# Side-chain swaps in a minibinder against sarcosine oxidase subunit gamma

The target was sarcosine oxidase subunit gamma from Phyllobacteriaceae.

Target sequence: MAEQLTPVSPLAAVSPLGGHTSGHDGTTLAEVTGLALVSLAVSAGSEKAFAAAIRKAWKIEVPPPGMSATAGNIRLIWTAPGQYHLLMVEPQGDPLSPAMKAVSGTAWLTDQSDSHAMLRLQGPRAREALERICPLDLHPGSFAVDAAARTGMEHLGVLLIREEADRYLLLSARSSAHSFLQAVETSLDNTA

Starting minibinder: DERFDEYLDYLIEQFEHAKRKFFRLLKELERNPKPPEYAIRVGRYLRELRIRIIEAIEEEEAA

Computed backbone of the complex, before any changes:
Amino acid sequence: MAEQLTPVSPLAAVSPLGGHTSGHDGTTLAEVTGLALVSLAVSAGSEKAFAAAIRKAWKIEVPPPGMSATAGNIRLIWTAPGQYHLLMVEPQGDPLSPAMKAVSGTAWLTDQSDSHAMLRLQGPRAREALERICPLDLHPGSFAVDAAARTGMEHLGVLLIREEADRYLLLSARSSAHSFLQAVETSLDNTA
Amino acid sequence: DERFDEYLDYLIEQFEHAKRKFFRLLKELERNPKPPEYAIRVGRYLRELRIRIIEAIEEEEAA
């Protein structure tokens, strides 16, 4: 049977999940689009210069381990010793340009926007859904707003950020985006 | 030095948080027996954190 020609969203090539949105009892799961992601590897011995550059550019302190910091349209996320991810609302043009202007000479930069799929899980069932599939203790006393951690979810590597009380951002590899979506969506559907 | 201490403190804190979740899951299993995969998953994470703590200490001693 020949497949019918159906227009695919222009975002399908940039957005691996086609802008997916679903919900369960007032909790929503949606693909996030319109964000750029840049990885930052702080150069050896440049930690103080990097922190000064971040303060100059965005008036924030570099976050400690396990945390992120946000200002305006950016979020700086600690991922490992000397390593950060910078999320930015996607500007017109090259996302590396604003990051390079801010931190050039203190860190190595790589545009990671096309290597990840991003999901946002928001609502009263969000924490329960996540705790069912990852080993982190997500109790608010253990995982504060702006906390960030790499974890596993159904054998997939995930960077998890708590954006607000009931809102989480999840980043995983673009190559496994559909498995990633299915794992989170199934867990959400299994909440009472 | 200060970066090392901060990272080690983070690992220890994550280990303590994972321990609390592990014991909470054990308590839940007593009331409502379920497949043990949740507890196994947390147990593996605890082991992983312990290894990272040991590696961090050894790396500092080698410097």

All structures here were modeled, so every effect on binding is a prediction rather than a measurement.

## Glu6Lys

Glu6Lys was predicted to be harmless, and the starting design remained the reference. In the binder's first helix, glutamate and lysine both rested against the target's Pro65. That contact probably relied on the side chain's carbon stem rather than its charge.

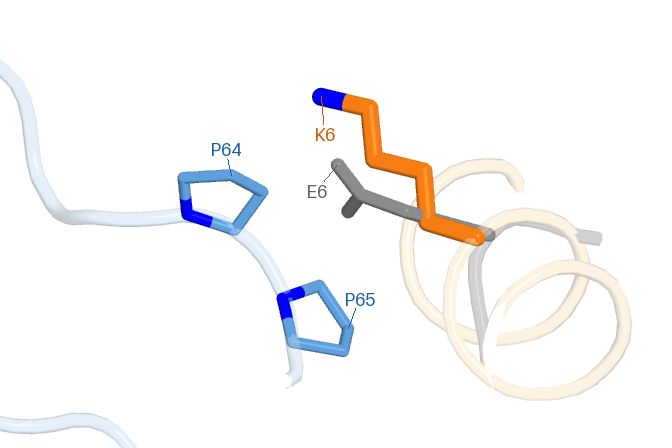
Glu6Lys beside target Pro64 and Pro65, with the old side chain in gray, the new one in orange and target residues in blue. These views use one predicted model apiece and draw its polar contacts as dashes; some don't hold up in repeat predictions, and the text doesn't count them.

## Tyr7Ile

The Tyr7Ile mutant was predicted to bind far more weakly. Tyr7 had lain against the target's Trp78 and Pro81, and with isoleucine the binder could not be placed reliably. Tryptophan and proline pair well with flat aromatic rings, which a short, branched side chain may have failed to replace.

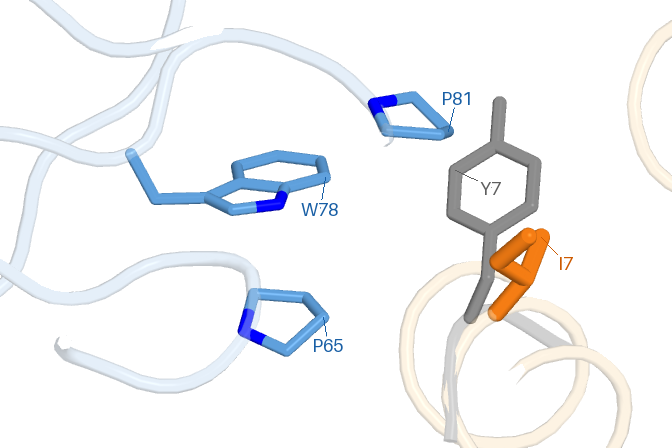
Tyr7Ile, laid onto the reference's pose, near target Pro65, Trp78 and Pro81.

## Tyr7Phe

With Tyr7Phe, predicted affinity fell, though less steeply than with isoleucine. Phenylalanine retained the ring that had met target Trp78 and Pro81, yet the binding geometry was again uncertain. The hydroxyl apparently mattered too, although tyrosine's contacts did not reveal why.

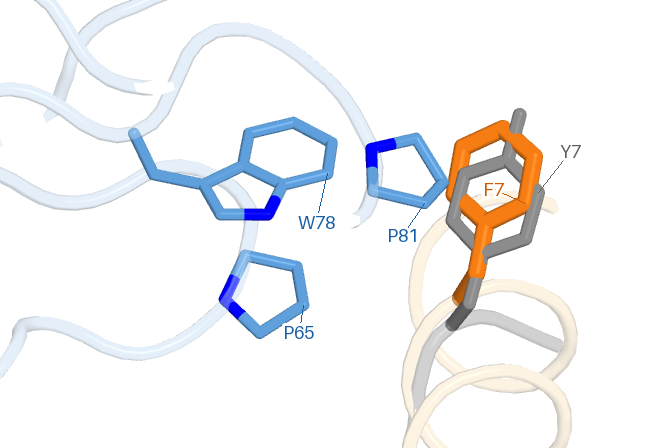
Tyr7Phe near target Pro65, Trp78 and Pro81.

## Lys21Ala

Lys21Ala was predicted to be harmful. From the first helix, Lys21 had hydrogen-bonded to the target backbone at Glu131, Cys134 and Leu136 while lying along Pro135, Leu136 and Asp137. Backbone carbonyls are good partners for a lysine's charged tip. Alanine had neither that tip nor the reach, and the mutant had no dependable pose.

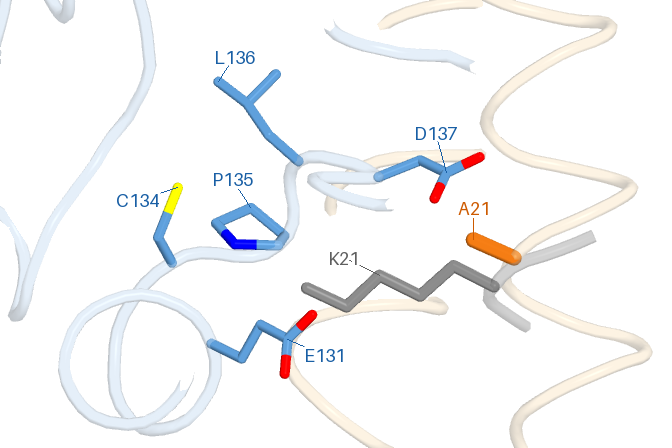
Lys21Ala facing target Glu131 and Cys134 through Asp137.

## Tyr10Gly

Predicted affinity fell sharply with Tyr10Gly. Binder Tyr10 had covered the target's Pro65, Gly66 and Trp78, and without it no convincing complex emerged. Glycine removed that whole contact surface and may also have loosened the first helix.

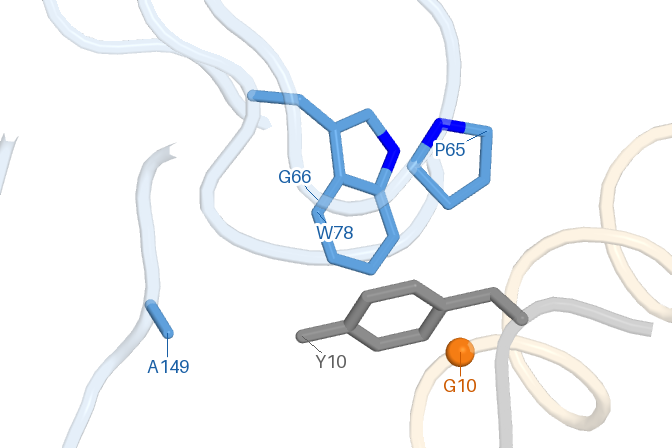
Tyr10Gly near target Pro65, Gly66, Trp78 and Ala149.

## Arg20Asn

Arg20Asn left predicted affinity about the same and was not kept. The binder's arginine had only grazed target Ser142, and asparagine made no lasting contact, so there seemed to be little to lose.

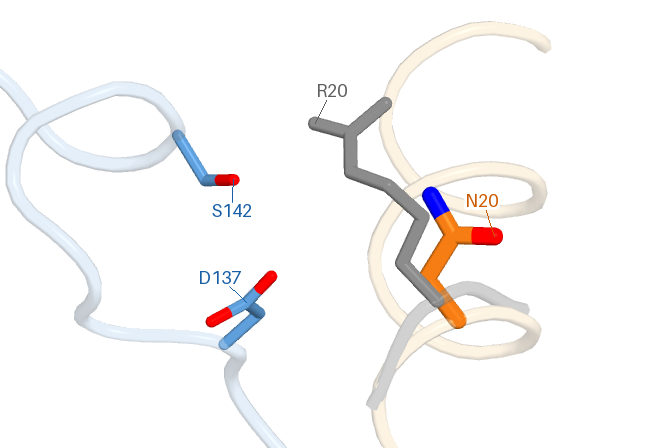
Arg20Asn near target Asp137 and Ser142.

## Tyr45Gln

The Tyr45Gln swap was predicted to be very harmful. Tyr45, in the binder's second helix, had pressed against the target's Pro135 and Leu136, whereas the glutamine mutant could not be positioned with confidence. A flexible, polar amide was probably a poor cover for this nonpolar stretch of loop.

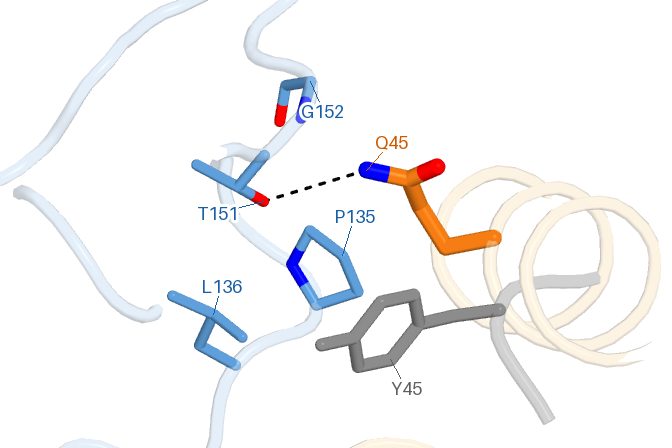
Tyr45Gln near target Pro135, Leu136, Thr151 and Gly152.

## Phe4Met and Val42Asp

The mutant combining Phe4Met and Val42Asp was predicted to bind more tightly and became the reference. Binder position 4 had no steady target contact with either residue, and Asp42 sat against target Pro135 as valine had.

Elsewhere, binder Arg41 gained a hydrogen bond to the target's Cys134 backbone. However, binder Tyr38 lost its hydrogen bond and packing with target Arg132, and binder Arg24 came close to the target's like-charged Arg127. These mixed changes did not explain the gain, and neither swap could be credited individually.

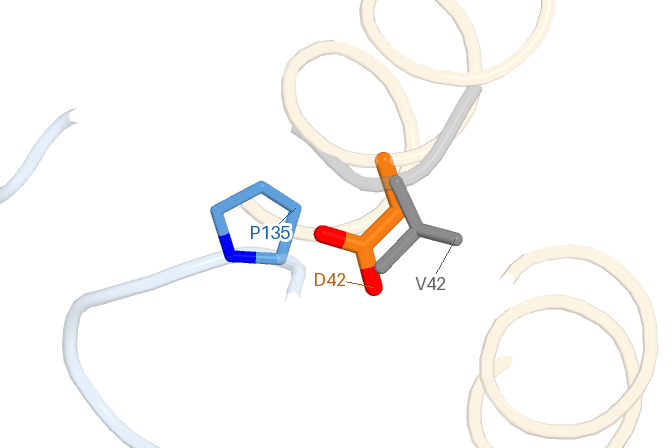
Val42Asp beside target Pro135.

## Lys21Arg

Lys21Arg was predicted to be harmless, and the reference kept lysine. Arginine reproduced the hydrogen bonds to the target backbone at Glu131, Cys134 and Leu136, along with the packing, suggesting that either long, positive side chain could serve. Binder His17 gained a hydrogen bond to target Ser142, while binder Arg41 lost its bond to the target's Cys134 backbone.

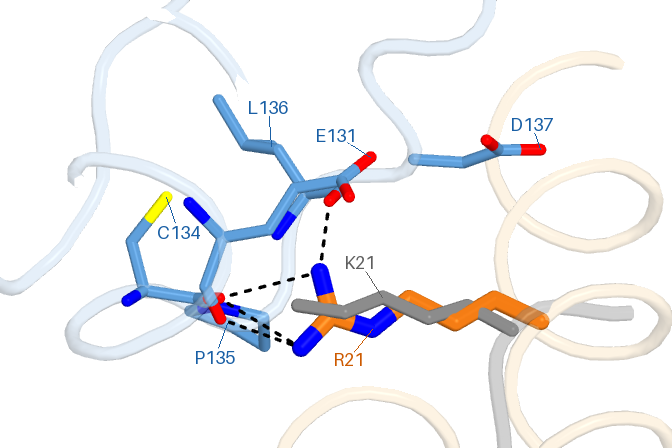
Lys21Arg facing target Glu131 and Cys134 through Asp137.

## His17Phe and Lys21Phe

Together, His17Phe and Lys21Phe lowered predicted affinity greatly. Binder His17 had touched target Ser142 and Lys21 had gripped the neighboring backbone, but the double mutant had no reliable pose. Phenylalanine could not supply lysine's hydrogen bonds, a plausible cause, although the two swaps' effects could not be separated.

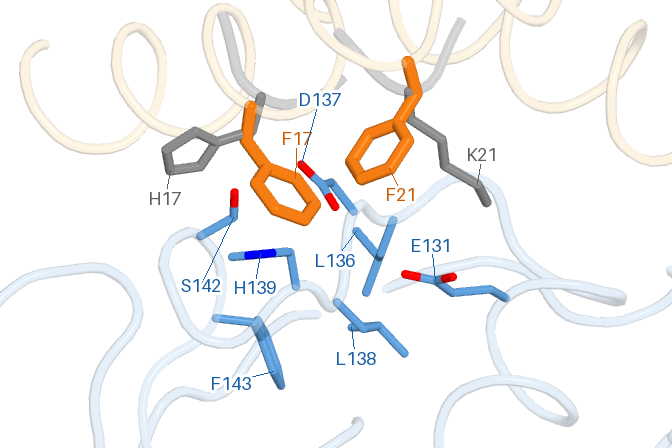
His17Phe and Lys21Phe, laid onto the reference's pose, near target Glu131, Leu136, Asp137, His139 and Ser142.

## Arg20Lys

Predicted affinity held roughly steady with Arg20Lys, which was not adopted. In this reference, binder Arg20 had hydrogen-bonded to target Ser142, whereas lysine made no persistent contact. As with asparagine, the result suggested that this position contributed little.

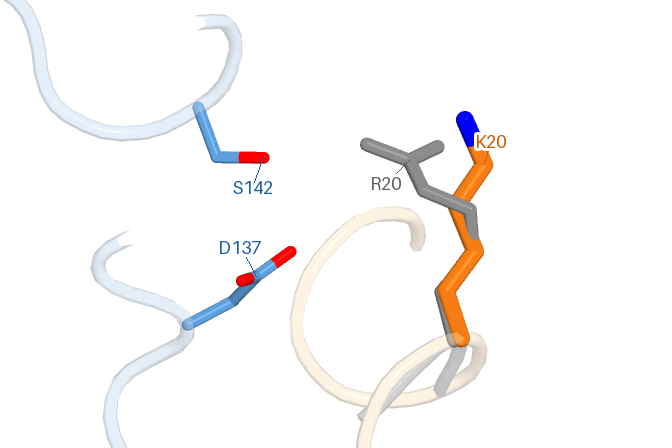
Arg20Lys near target Asp137 and Ser142.

## Tyr38Gln

Tyr38Gln raised predicted affinity and was carried into the new reference. Both tyrosine and glutamine, in the second helix, merely brushed target Arg132, and binder Lys21 lost its hydrogen bond to the target's Leu136 backbone. The contacts therefore did not account for the improvement. A smaller polar residue may simply have suited this charged edge better.

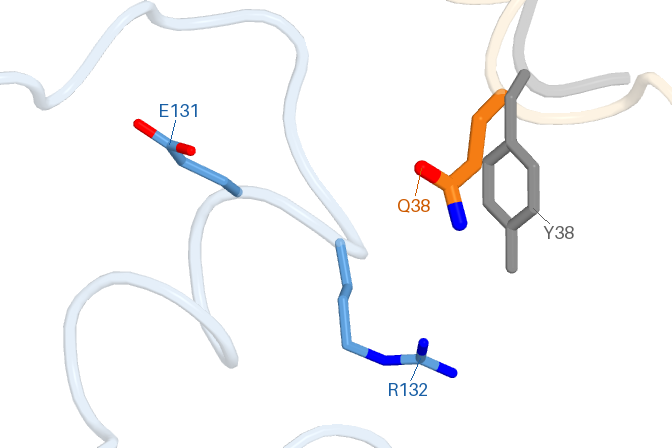
Tyr38Gln near target Glu131 and Arg132.

## His17Asn

The His17Asn mutant was predicted to bind more weakly. Asparagine still touched target Ser142, as histidine had, so no lost contact explained the drop. The binder's larger histidine ring may have fitted the loop more closely.

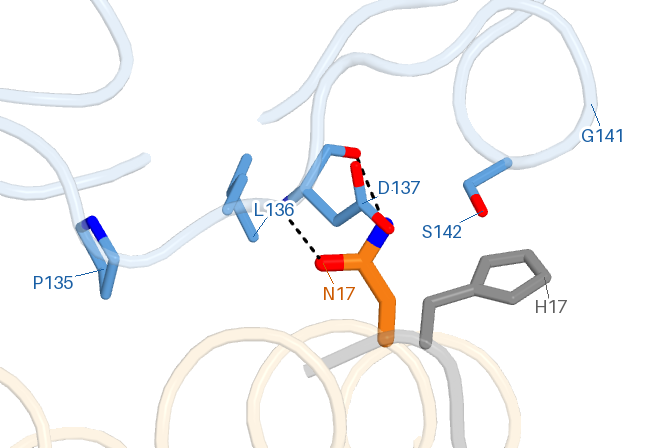
His17Asn near target Pro135 through Asp137, Gly141 and Ser142.

## Asp42Val

Asp42Val, which restored the starting residue, was predicted to be helpful, and this mutant became the reference. Both side chains met target Pro135, but nonpolar valine probably suited its ring better than a carboxylate did. Binder Lys21 regained its hydrogen bond to the target's Leu136 backbone while losing packing on Glu131. Binder Arg24 was no longer close to target Arg127, and binder Arg41 lost its bond to the target's Cys134 backbone.

The result hinted that Phe4Met had driven the earlier paired gain, but that swap was never tested alone, and position 38 had since changed.

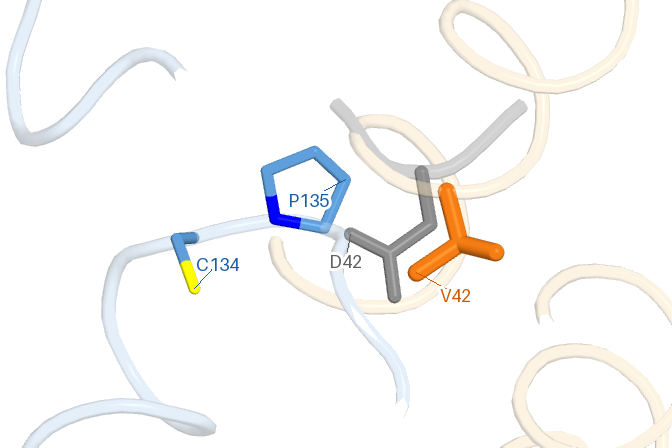
Asp42Val beside target Cys134 and Pro135.

## Glu37Arg

Glu37Arg made little difference to predicted affinity, so the reference stood. Glutamate in the binder's second helix had made no steady target contact, while arginine formed a salt bridge with target Glu154. Charge pairs exposed to water often add little, which may have been the case here.

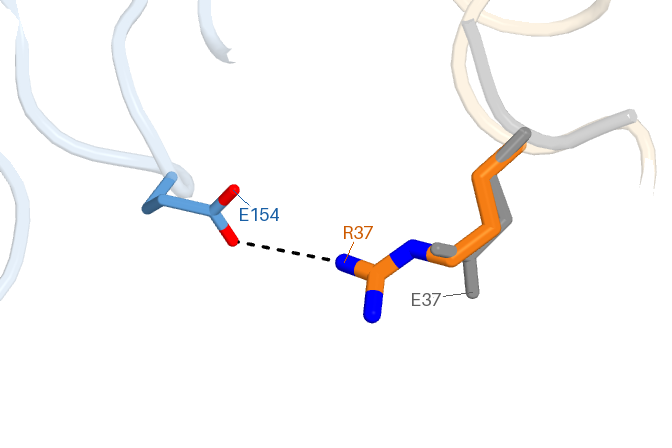
Glu37Arg near target Glu154.

## Lys21Tyr and Tyr45Ile

With Lys21Tyr and Tyr45Ile combined, the binder was predicted to bind much more weakly. Both original residues had held the target loop at Pro135 and Leu136, and the mutant yielded no trustworthy pose. Losing lysine's backbone hydrogen bonds, the broad ring at position 45, or both could have been responsible.

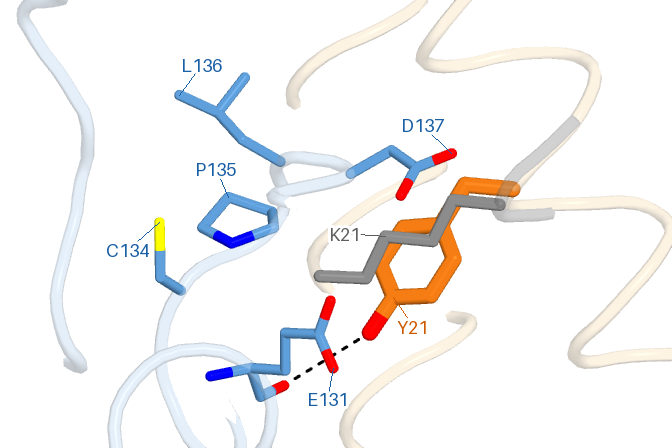
Lys21Tyr facing target Glu131 and Cys134 through Asp137.

## Arg3Gln and Lys21Ile

The pairing of Arg3Gln and Lys21Ile was predicted to be strongly harmful. Binder Gln3 still touched target Glu47 but could not keep arginine's salt bridge. Ile21 lost all of lysine's backbone hydrogen bonds and touched only target Asp137.

Binder His17 gained hydrogen bonds to target Asp137 and Ser142, but binder Arg24 lost a salt bridge with target Glu131, and binder Gln38 lost contact with target Arg132. The drop fitted the earlier results at position 21, though Arg3Gln may have shared the blame.

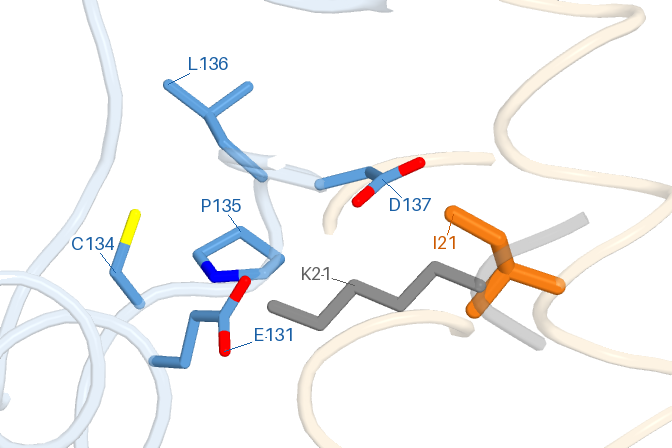
Lys21Ile facing target Glu131 and Cys134 through Asp137.

## The final design

The best design was the reference reached with Asp42Val, which differed from the start only by Phe4Met and Tyr38Gln. It was predicted to bind far more tightly than the starting minibinder, and its interface was modeled with confidence.

Final sequence: DERMDEYLDYLIEQFEHAKRKFFRLLKELERNPKPPEQAIRVGRYLRELRIRIIEAIEEEEAA

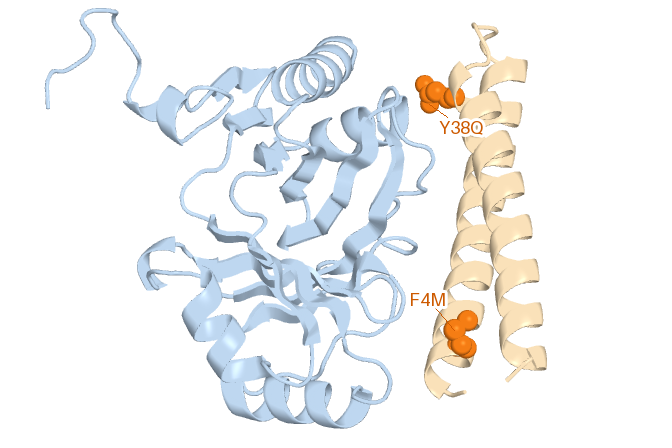
The final complex, with the target in pale blue, the binder in pale orange and the side chains that differ from the start as orange spheres.

## What this target wanted from a binder

The predictions favored aromatic cover on two patches. Binder Tyr7 and Tyr10 met the target surface around Trp78, Pro65 and Pro81, and even phenylalanine fell short at position 7. Binder Tyr45 covered target Pro135 and Leu136, where valine was preferred to aspartate at nearby position 42.

They also favored a long, positive hydrogen-bond donor at binder position 21, either lysine or arginine, aimed at the target backbone of Glu131, Cys134 and Leu136. Histidine did better than asparagine at position 17, and glutamine better than tyrosine at 38. The binder's Arg3, Arg24 and Arg41 made polar contacts in the final model, but none was swapped alone, and Met4's role remained unclear.

Binder positions 6, 20 and 37 tolerated the swaps tried, and an added salt bridge brought no clear predicted benefit. The models argued against replacing the tyrosines at 7, 10 and 45 with smaller residues, and every mutant lacking a positive side chain at 21 was predicted to bind more weakly.